Biochemist: This site on an SH2 domain-containing protein mixes greasy and aromatic side chains with charged ones and the polar backbone of its strands. How does a nanobody cover the greasy parts without leaving polar groups unpartnered?

The target is: MPNQQPWYHSNITRSKAEDLLSKAARDGSFLIRDSESIQGAYALCVLYQKCVYTYRILPSEHMKLSVQASEGVPIRFFSVLPELVDAYYNPNMGLVTHLQYSVQR

The starting nanobody is: QVQLVESGGGLVQAGGSLRLSCAASGSVSILDDMGWYRQAPGKQRELVAAILGLSFKQYADSVKGRFTISRDNAKNTVYLQMNSLKPGDTAVYYCNLKRVFANYEDEYWGQGTQVTVSS

The predicted pose of the binder on its target:
């Protein structure tokens, strides 16, 4: 359950997420929140050079999750959010920077 | 840098069917959101159906069960199968493509195709 993960913030707004990440102030600080507009989707929010980058995590067929990263990056599917987060700790996965510091609830 | 060409509109009797097509050309990706909006005279443009990213589908409540959106990724073409058409479905139907990439969002529209459902 994503609710048991310290980086998961189930009911915060985009604005609150950006505030939390700005206060953390370190590149690679991240959190995941629920999408405000798409039920069953999440937003991966990553701080880089004082800007918050927000990536959609969309459900796909068979309950898999994928990140809408950059163009030309192969699409990866994950069964659960912790698996996704673990993969994106690696650099060069198509995010503006790899995940480094979880911003805990 | 993206062009959208719609086809398949026309006049049809209530209860009939139409299939709209929208071919995207230029700098397109299978991760782009594609879909259909419609605008009746005197009304605001409204979402009809969309595919977000690879496969997540949305439908307006008024068309659920009657309309089906699909996409042929090899052709960068989205389709709207419209069944059990009603006079209230009469509108100009616009194809839409949104490129969503981190904090970047770009949006493209077709010129629209008229659908007229006679009673």

Numbering is sequential along each chain, with no antibody scheme.

Structural biologist: Every structure and effect here comes from computational prediction, with nothing measured. Each mutant is compared with the parent, the best design so far, and changes are always in the binder.

Biochemist: Take Phe56→Asn in CDR2, where the ring rests on target Ile38 and Pro59. Is that bad news for binding?

Structural biologist: No, the prediction is neutral, so the parent stays. Asn keeps Ile38 but loses Pro59, while binder Leu54 trades target Ile75 for Ser60. The ring seems dispensable.

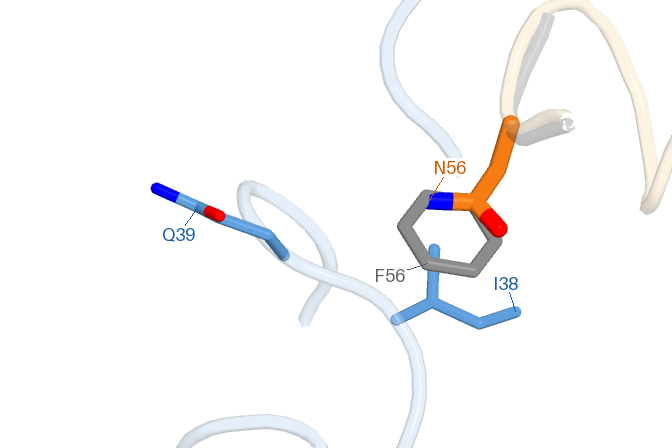
Phe56→Asn by target Ile38 and Gln39, with the old binder overlaid on the new pose; close-ups show old side chains gray, new ones orange and target residues blue. The close-ups each come from a single predicted structure, whose polar contacts are dashed; the description keeps to bonds found in a majority of the models.

Biochemist: Is binding enhanced by Phe56→Tyr, at the same spot?

Structural biologist: No, predicted binding is essentially unaltered. Tyr lies against target Ile38 but leaves Pro59, and its hydroxyl brings no evident benefit.

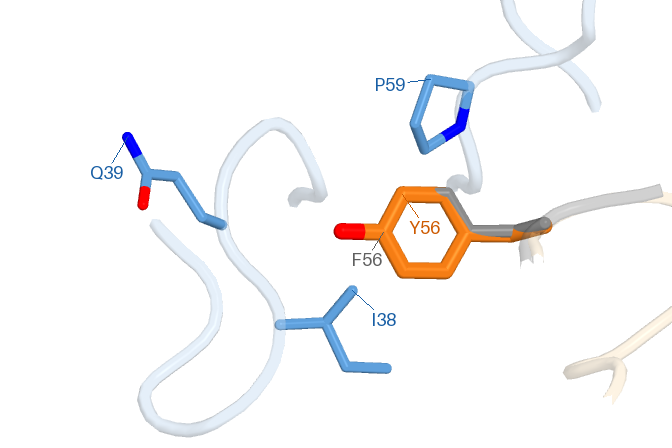
Phe56→Tyr with target Ile38, Gln39 and Pro59.

Biochemist: Asn103 in CDR3 touches target Tyr53 and hydrogen-bonds to the backbone of target Val52 and Thr54. What happens with Asn103→Thr?

Structural biologist: Binding likely goes down, and the mutant can't be placed reliably on the target. Shorter, branched Thr may be a poor substitute for the amide beside that strand.

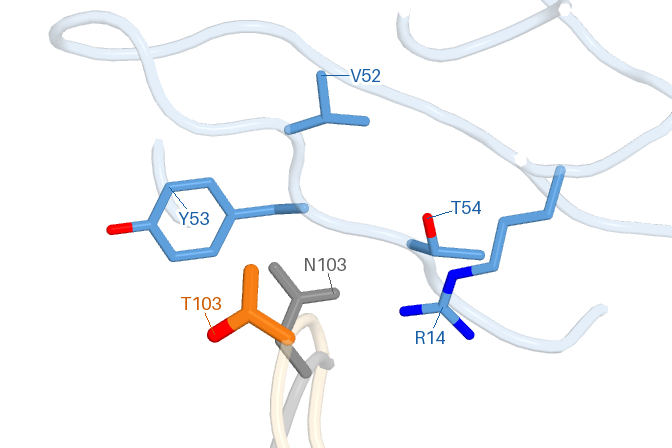
Asn103→Thr with target Arg14, Val52, Tyr53 and Thr54.

Biochemist: Asp106, also in CDR3, has no lasting contact with the target. Would Asp106→Glu make the binder better?

Structural biologist: Probably, yes, and this becomes the parent. Glu makes no steady contact either, but binder Ala102 gains a backbone-to-backbone hydrogen bond with target Thr54. Binder Asn103 loses its hydrogen bonds to the strand, and binder Phe101 leaves target Ser70. The longer side chain may act indirectly, by resettling the loop.

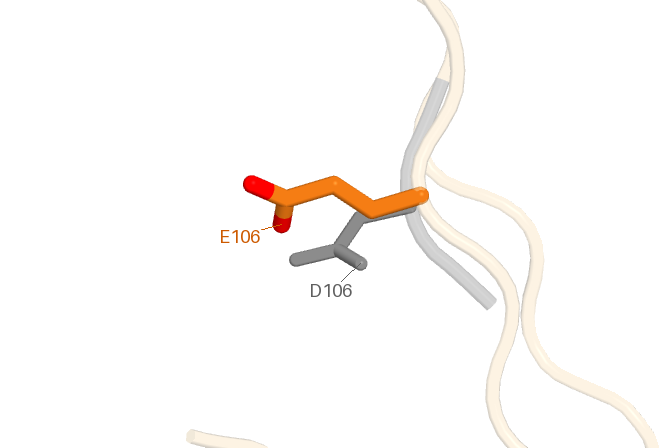
Asp106→Glu, with no target residue close enough to draw.

Biochemist: In CDR2, Gly53 grazes target Arg56, Leu58 and Gln68, and Phe56 covers target Ile38 and Pro59. Does Gly53→Ser with Phe56→Trp spell trouble?

Structural biologist: No, modelled binding holds level, so neither is kept. Ser hydrogen-bonds to Gln68, while Trp retains only Pro59. A gain and a loss might cancel, or both might matter little.

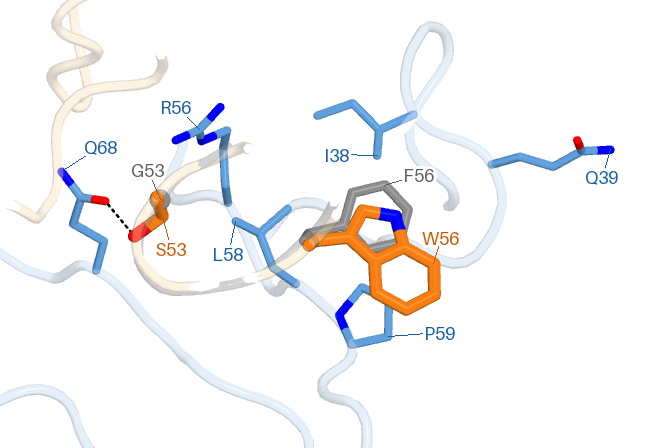
Gly53→Ser and Phe56→Trp with target Ile38, Arg56, Leu58, Pro59 and Gln68.

Biochemist: Ser55 in CDR2 just brushes target Ser60 and Glu61. Does Ser55→Tyr enhance binding?

Structural biologist: No, predicted binding is diminished. Yet Tyr presses against target Ser60, Glu61 and Phe77, and binder Leu31 gains packing with target Gln68. The added contact doesn't explain the loss.

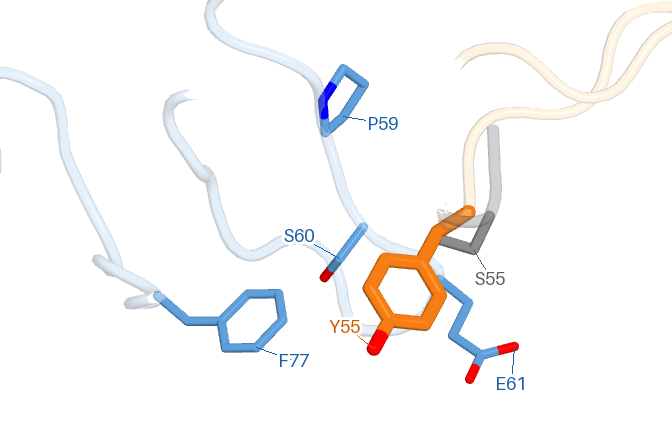
Ser55→Tyr with target Pro59, Ser60, Glu61 and Phe77.

Biochemist: What happens with Gln58→Phe? That CDR2 glutamine only skims target Ser37 and Ile38.

Structural biologist: Binding likely falls sharply, and no dependable pose emerges. Such light contact hardly accounts for that, though a rigid, greasy ring may not suit the place of a flexible amide.

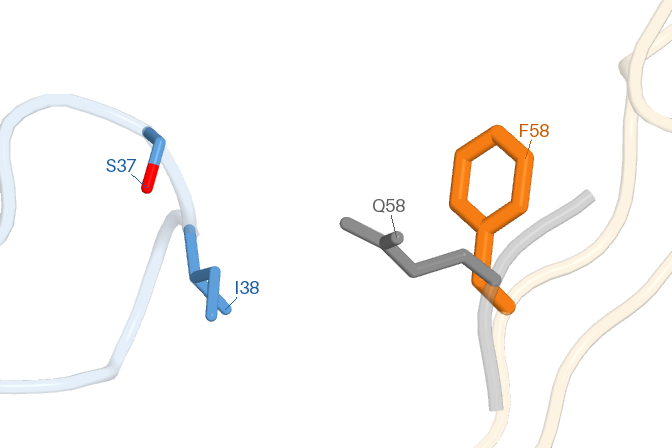
Gln58→Phe with target Ser37 and Ile38.

Biochemist: In CDR2, Leu52 sits against target Ile38, and Leu54 against target Ile75. Would Leu52→Met with Leu54→Ile be an improvement?

Structural biologist: Probably not; the prediction looks worse. Met keeps Ile38, but the pose shifts and Ile54 meets target Phe77 instead. Binder Phe56 loses target Pro59, and binder Phe101 and Glu106 approach target Glu71, the latter bringing like charges together. Shape may matter as well as greasiness, though neither change can be blamed alone.

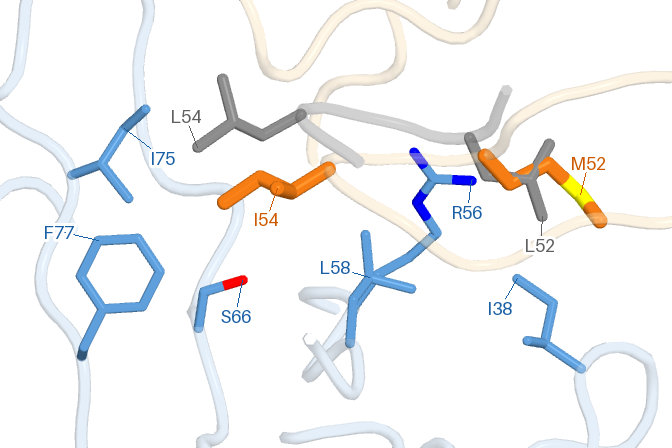
Leu52→Met and Leu54→Ile with target Ile38, Leu58, Ile75 and Phe77.

Biochemist: Back to Ser55, lightly touching target Ser60 and Glu61. Is Ser55→Leu bad news?

Structural biologist: Yes, predicted binding suffers, although Leu reaches target Phe77. Both Tyr and Leu touch that ring and lose ground, which suggests this position prefers something small or polar.

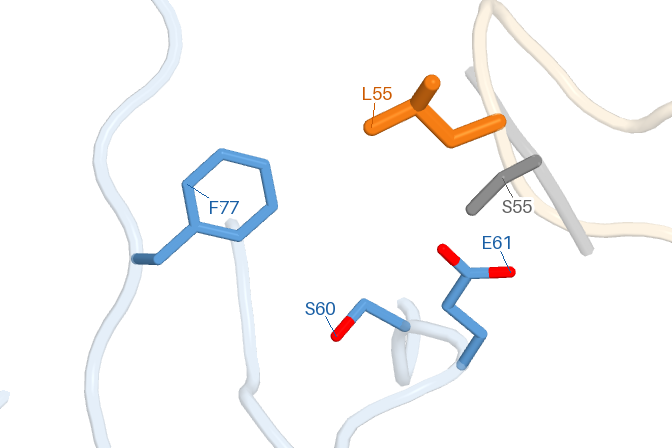
Ser55→Leu with target Ser60, Glu61 and Phe77.

Biochemist: Leu31 in CDR1 leans on target Ile75, and Leu52 on target Ile38. Is binding enhanced by Leu31→Ile with Leu52→Asp?

Structural biologist: No, it is predicted to be greatly diminished, with no trustworthy pose. Putting a carboxylate against greasy Ile38 could cost it its water without offering a partner, but Ile31 may contribute too.

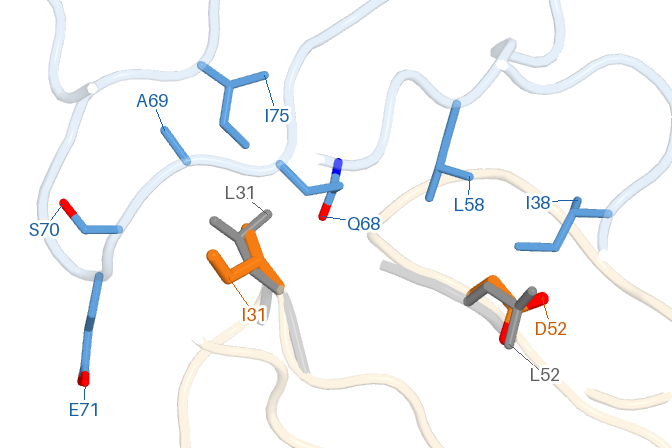
Leu31→Ile and Leu52→Asp overlaid on the earlier design's pose, with target Ile38, Leu58, Gln68 and Ile75.

Biochemist: Asp33 in CDR1 forms a salt bridge with target Arg56. What does Asp33→Gln do?

Structural biologist: Binding likely drops steeply, and the pose becomes uncertain. Gln can hydrogen-bond but has no negative charge to offer the arginine, so the salt bridge looks like an anchor.

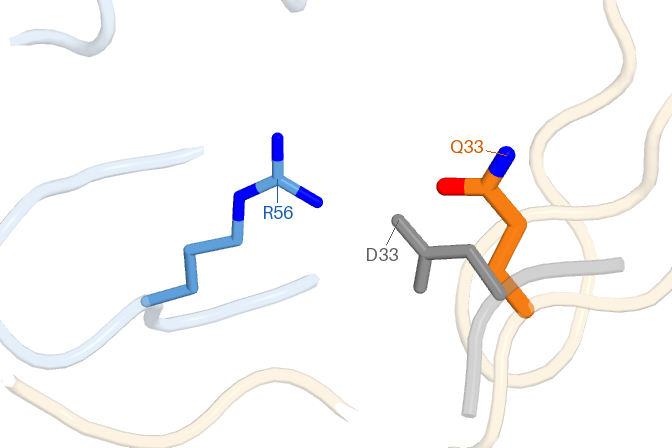
Asp33→Gln with target Arg56.

Biochemist: Phe101 in CDR3 now only grazes target Thr54. Would Phe101→Gly make a better binder?

Structural biologist: Probably, yes, and it becomes the parent. Gly has the same faint contact, so contacts don't explain the gain. Perhaps shedding an underused ring, or freeing the backbone, helps the loop settle against the strand.

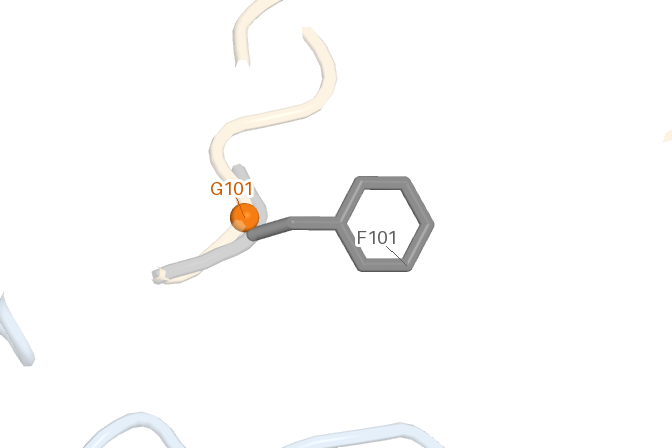
Phe101→Gly, with no target residue near enough to show.

Biochemist: Gly53 still skims target Arg56, Leu58 and Gln68, with Phe56 on target Ile38 and Pro59. Is Gly53→Pro plus Phe56→Ser bad for binding?

Structural biologist: Yes, modelled binding suffers. Pro nestles against Leu58, while Ser loses Ile38 and scarcely reaches Pro59. Binder Leu31 gains target Ser70, and binder Gln58 hydrogen-bonds to the backbone of target Ser37. Proline might strain CDR2, or Ser might cover too little; the pair can't tell us which.

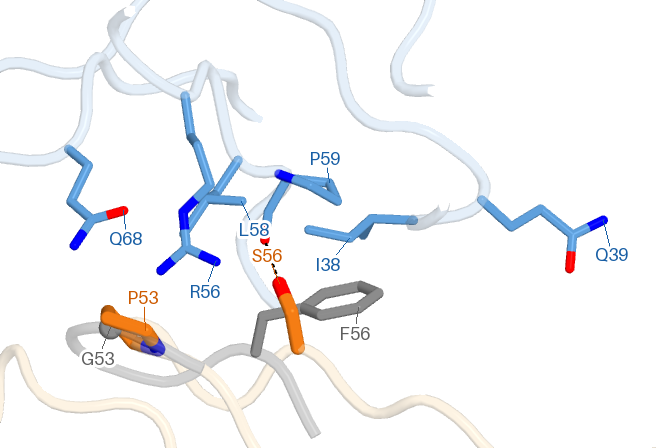
Gly53→Pro and Phe56→Ser with target Ile38, Arg56, Leu58, Pro59 and Gln68.

Biochemist: Leu54 rests on target Ile75. Does Leu54→Lys enhance binding?

Structural biologist: No, it is expected to be diminished. Lys hardly touches Ile75, and its charged tip is presumably a poor match for that hydrophobic patch.

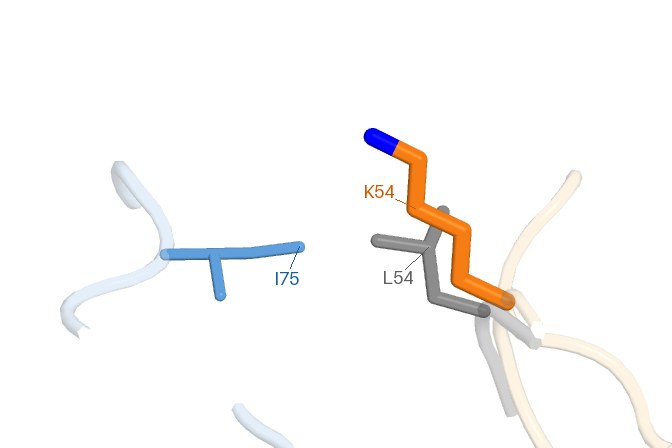
Leu54→Lys with target Ile75.

Biochemist: In this parent, Asn103 simply lies against target Tyr53. What happens with Asn103→Tyr?

Structural biologist: Binding likely goes down, although the new ring still meets Tyr53. Since Thr also fares worse, Asn's particular shape or backbone preferences may suit this loop, but the contacts don't settle it.

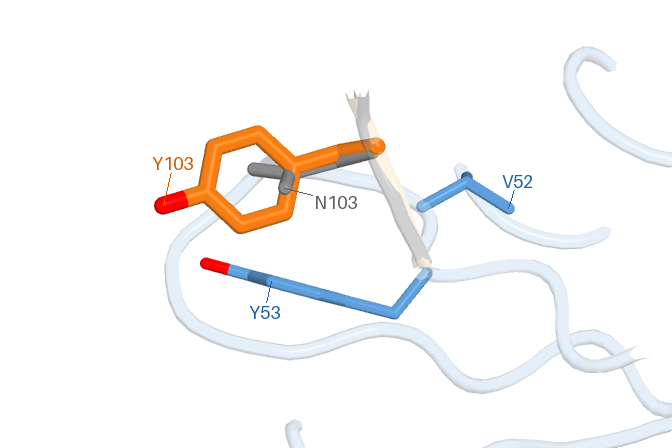
Asn103→Tyr with target Val52 and Tyr53.

Biochemist: Leu31 has a backbone hydrogen bond to target Gln68, and Val100 in CDR3 sits against target Arg56. Would Leu31→Tyr with Val100→Ile help?

Structural biologist: Probably not; predicted binding looks unchanged, and the parent stays. Tyr swaps that hydrogen bond for packing on target Ala69 and Ser70, while Ile only brushes Arg56 and Gln68. The new contacts may merely offset the old.

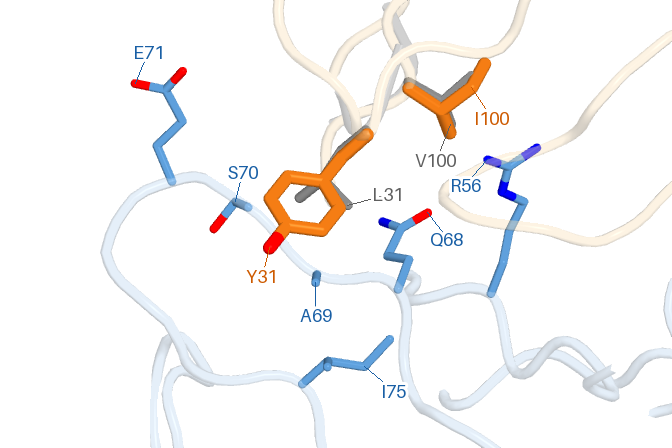
Leu31→Tyr and Val100→Ile with target Arg56, Gln68, Ala69 and Ser70.

Biochemist: With Asp33 paired to target Arg56, and Phe56 on target Ile38 and Pro59, is Asp33→Tyr plus Phe56→Tyr bad news?

Structural biologist: Yes, predicted binding suffers badly, with no convincing pose. Phe56→Tyr alone is neutral in an earlier parent, and Asp33→Gln alone is very damaging, so losing the charge at 33 is the likelier cause.

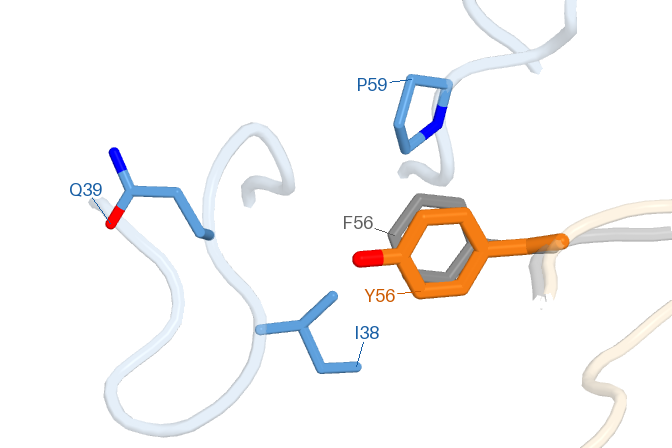
Phe56→Tyr overlaid on the earlier design's pose, with target Ile38, Gln39 and Pro59.

Biochemist: Phe56 touches target Ile38 and Pro59, while Ala102 lies against target Tyr53 and Tyr55 and pairs backbones with target Thr54. Is binding enhanced by Phe56→Leu with Ala102→Pro?

Structural biologist: Yes, predicted binding is enhanced, and both are carried forward. Leu retains only Pro59, while Pro102 keeps the tyrosines and the hydrogen bond. Proline can still accept that bond through its carbonyl and may stiffen the loop in a useful shape, but neither change can be credited alone.

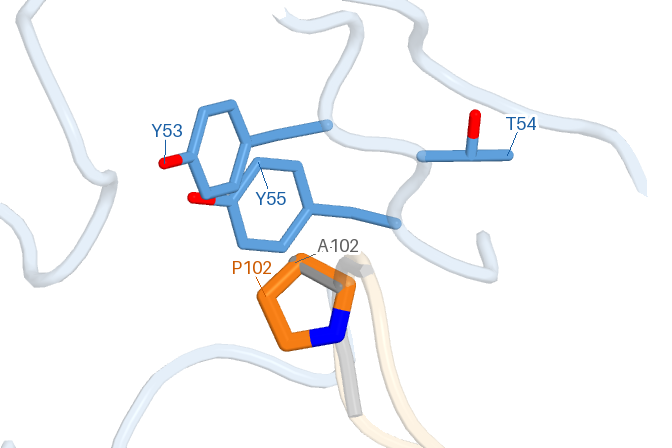
Ala102→Pro with target Tyr53, Thr54 and Tyr55.

Biochemist: Which design comes out best overall?

Structural biologist: That one, combining Asp106→Glu, Phe101→Gly, Phe56→Leu and Ala102→Pro. Its predicted binding is far better than the start's, although the modelled interface is only moderately confident.

Its sequence is: QVQLVESGGGLVQAGGSLRLSCAASGSVSILDDMGWYRQAPGKQRELVAAILGLSLKQYADSVKGRFTISRDNAKNTVYLQMNSLKPGDTAVYYCNLKRVGPNYEEEYWGQGTQVTVSS

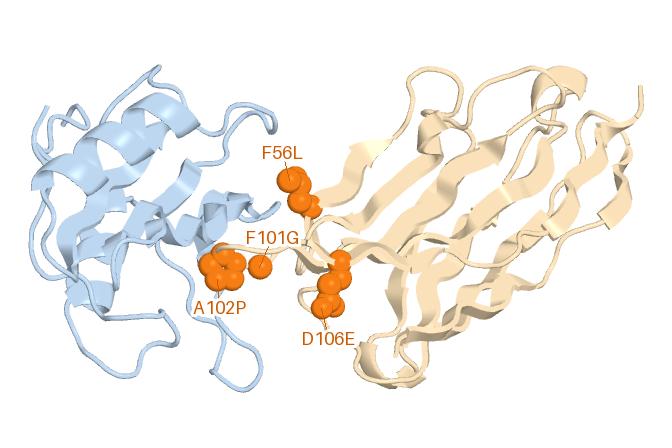
The whole final complex, with the target pale blue, the binder pale orange and side chains that differ from the start as orange spheres.

Biochemist: So what does this target want from a binder?

Structural biologist: The predictions favor a negative charge, binder Asp33, facing target Arg56, with binder Val100 alongside. They favor hydrophobic cover from CDR2: Leu52 on target Ile38, Leu54 on target Ile75 and Phe77, and Leu56 on target Pro59, though that position tolerates varied side chains.

In CDR3 they favor a close fit to the target's strand, with binder Pro102 against target Tyr53 and Tyr55, its backbone bonded to target Thr54, and binder Asn103 beside Tyr53. Gly101 and Glu106 in the binder seem to help indirectly.

They argue against neutralizing binder position 33, putting charge on the greasy patches, or swapping binder Asn103 for Thr or Tyr. They also disfavor bulky hydrophobic side chains in place of binder Ser55 or Gln58, even at 55, where the bulk adds contact.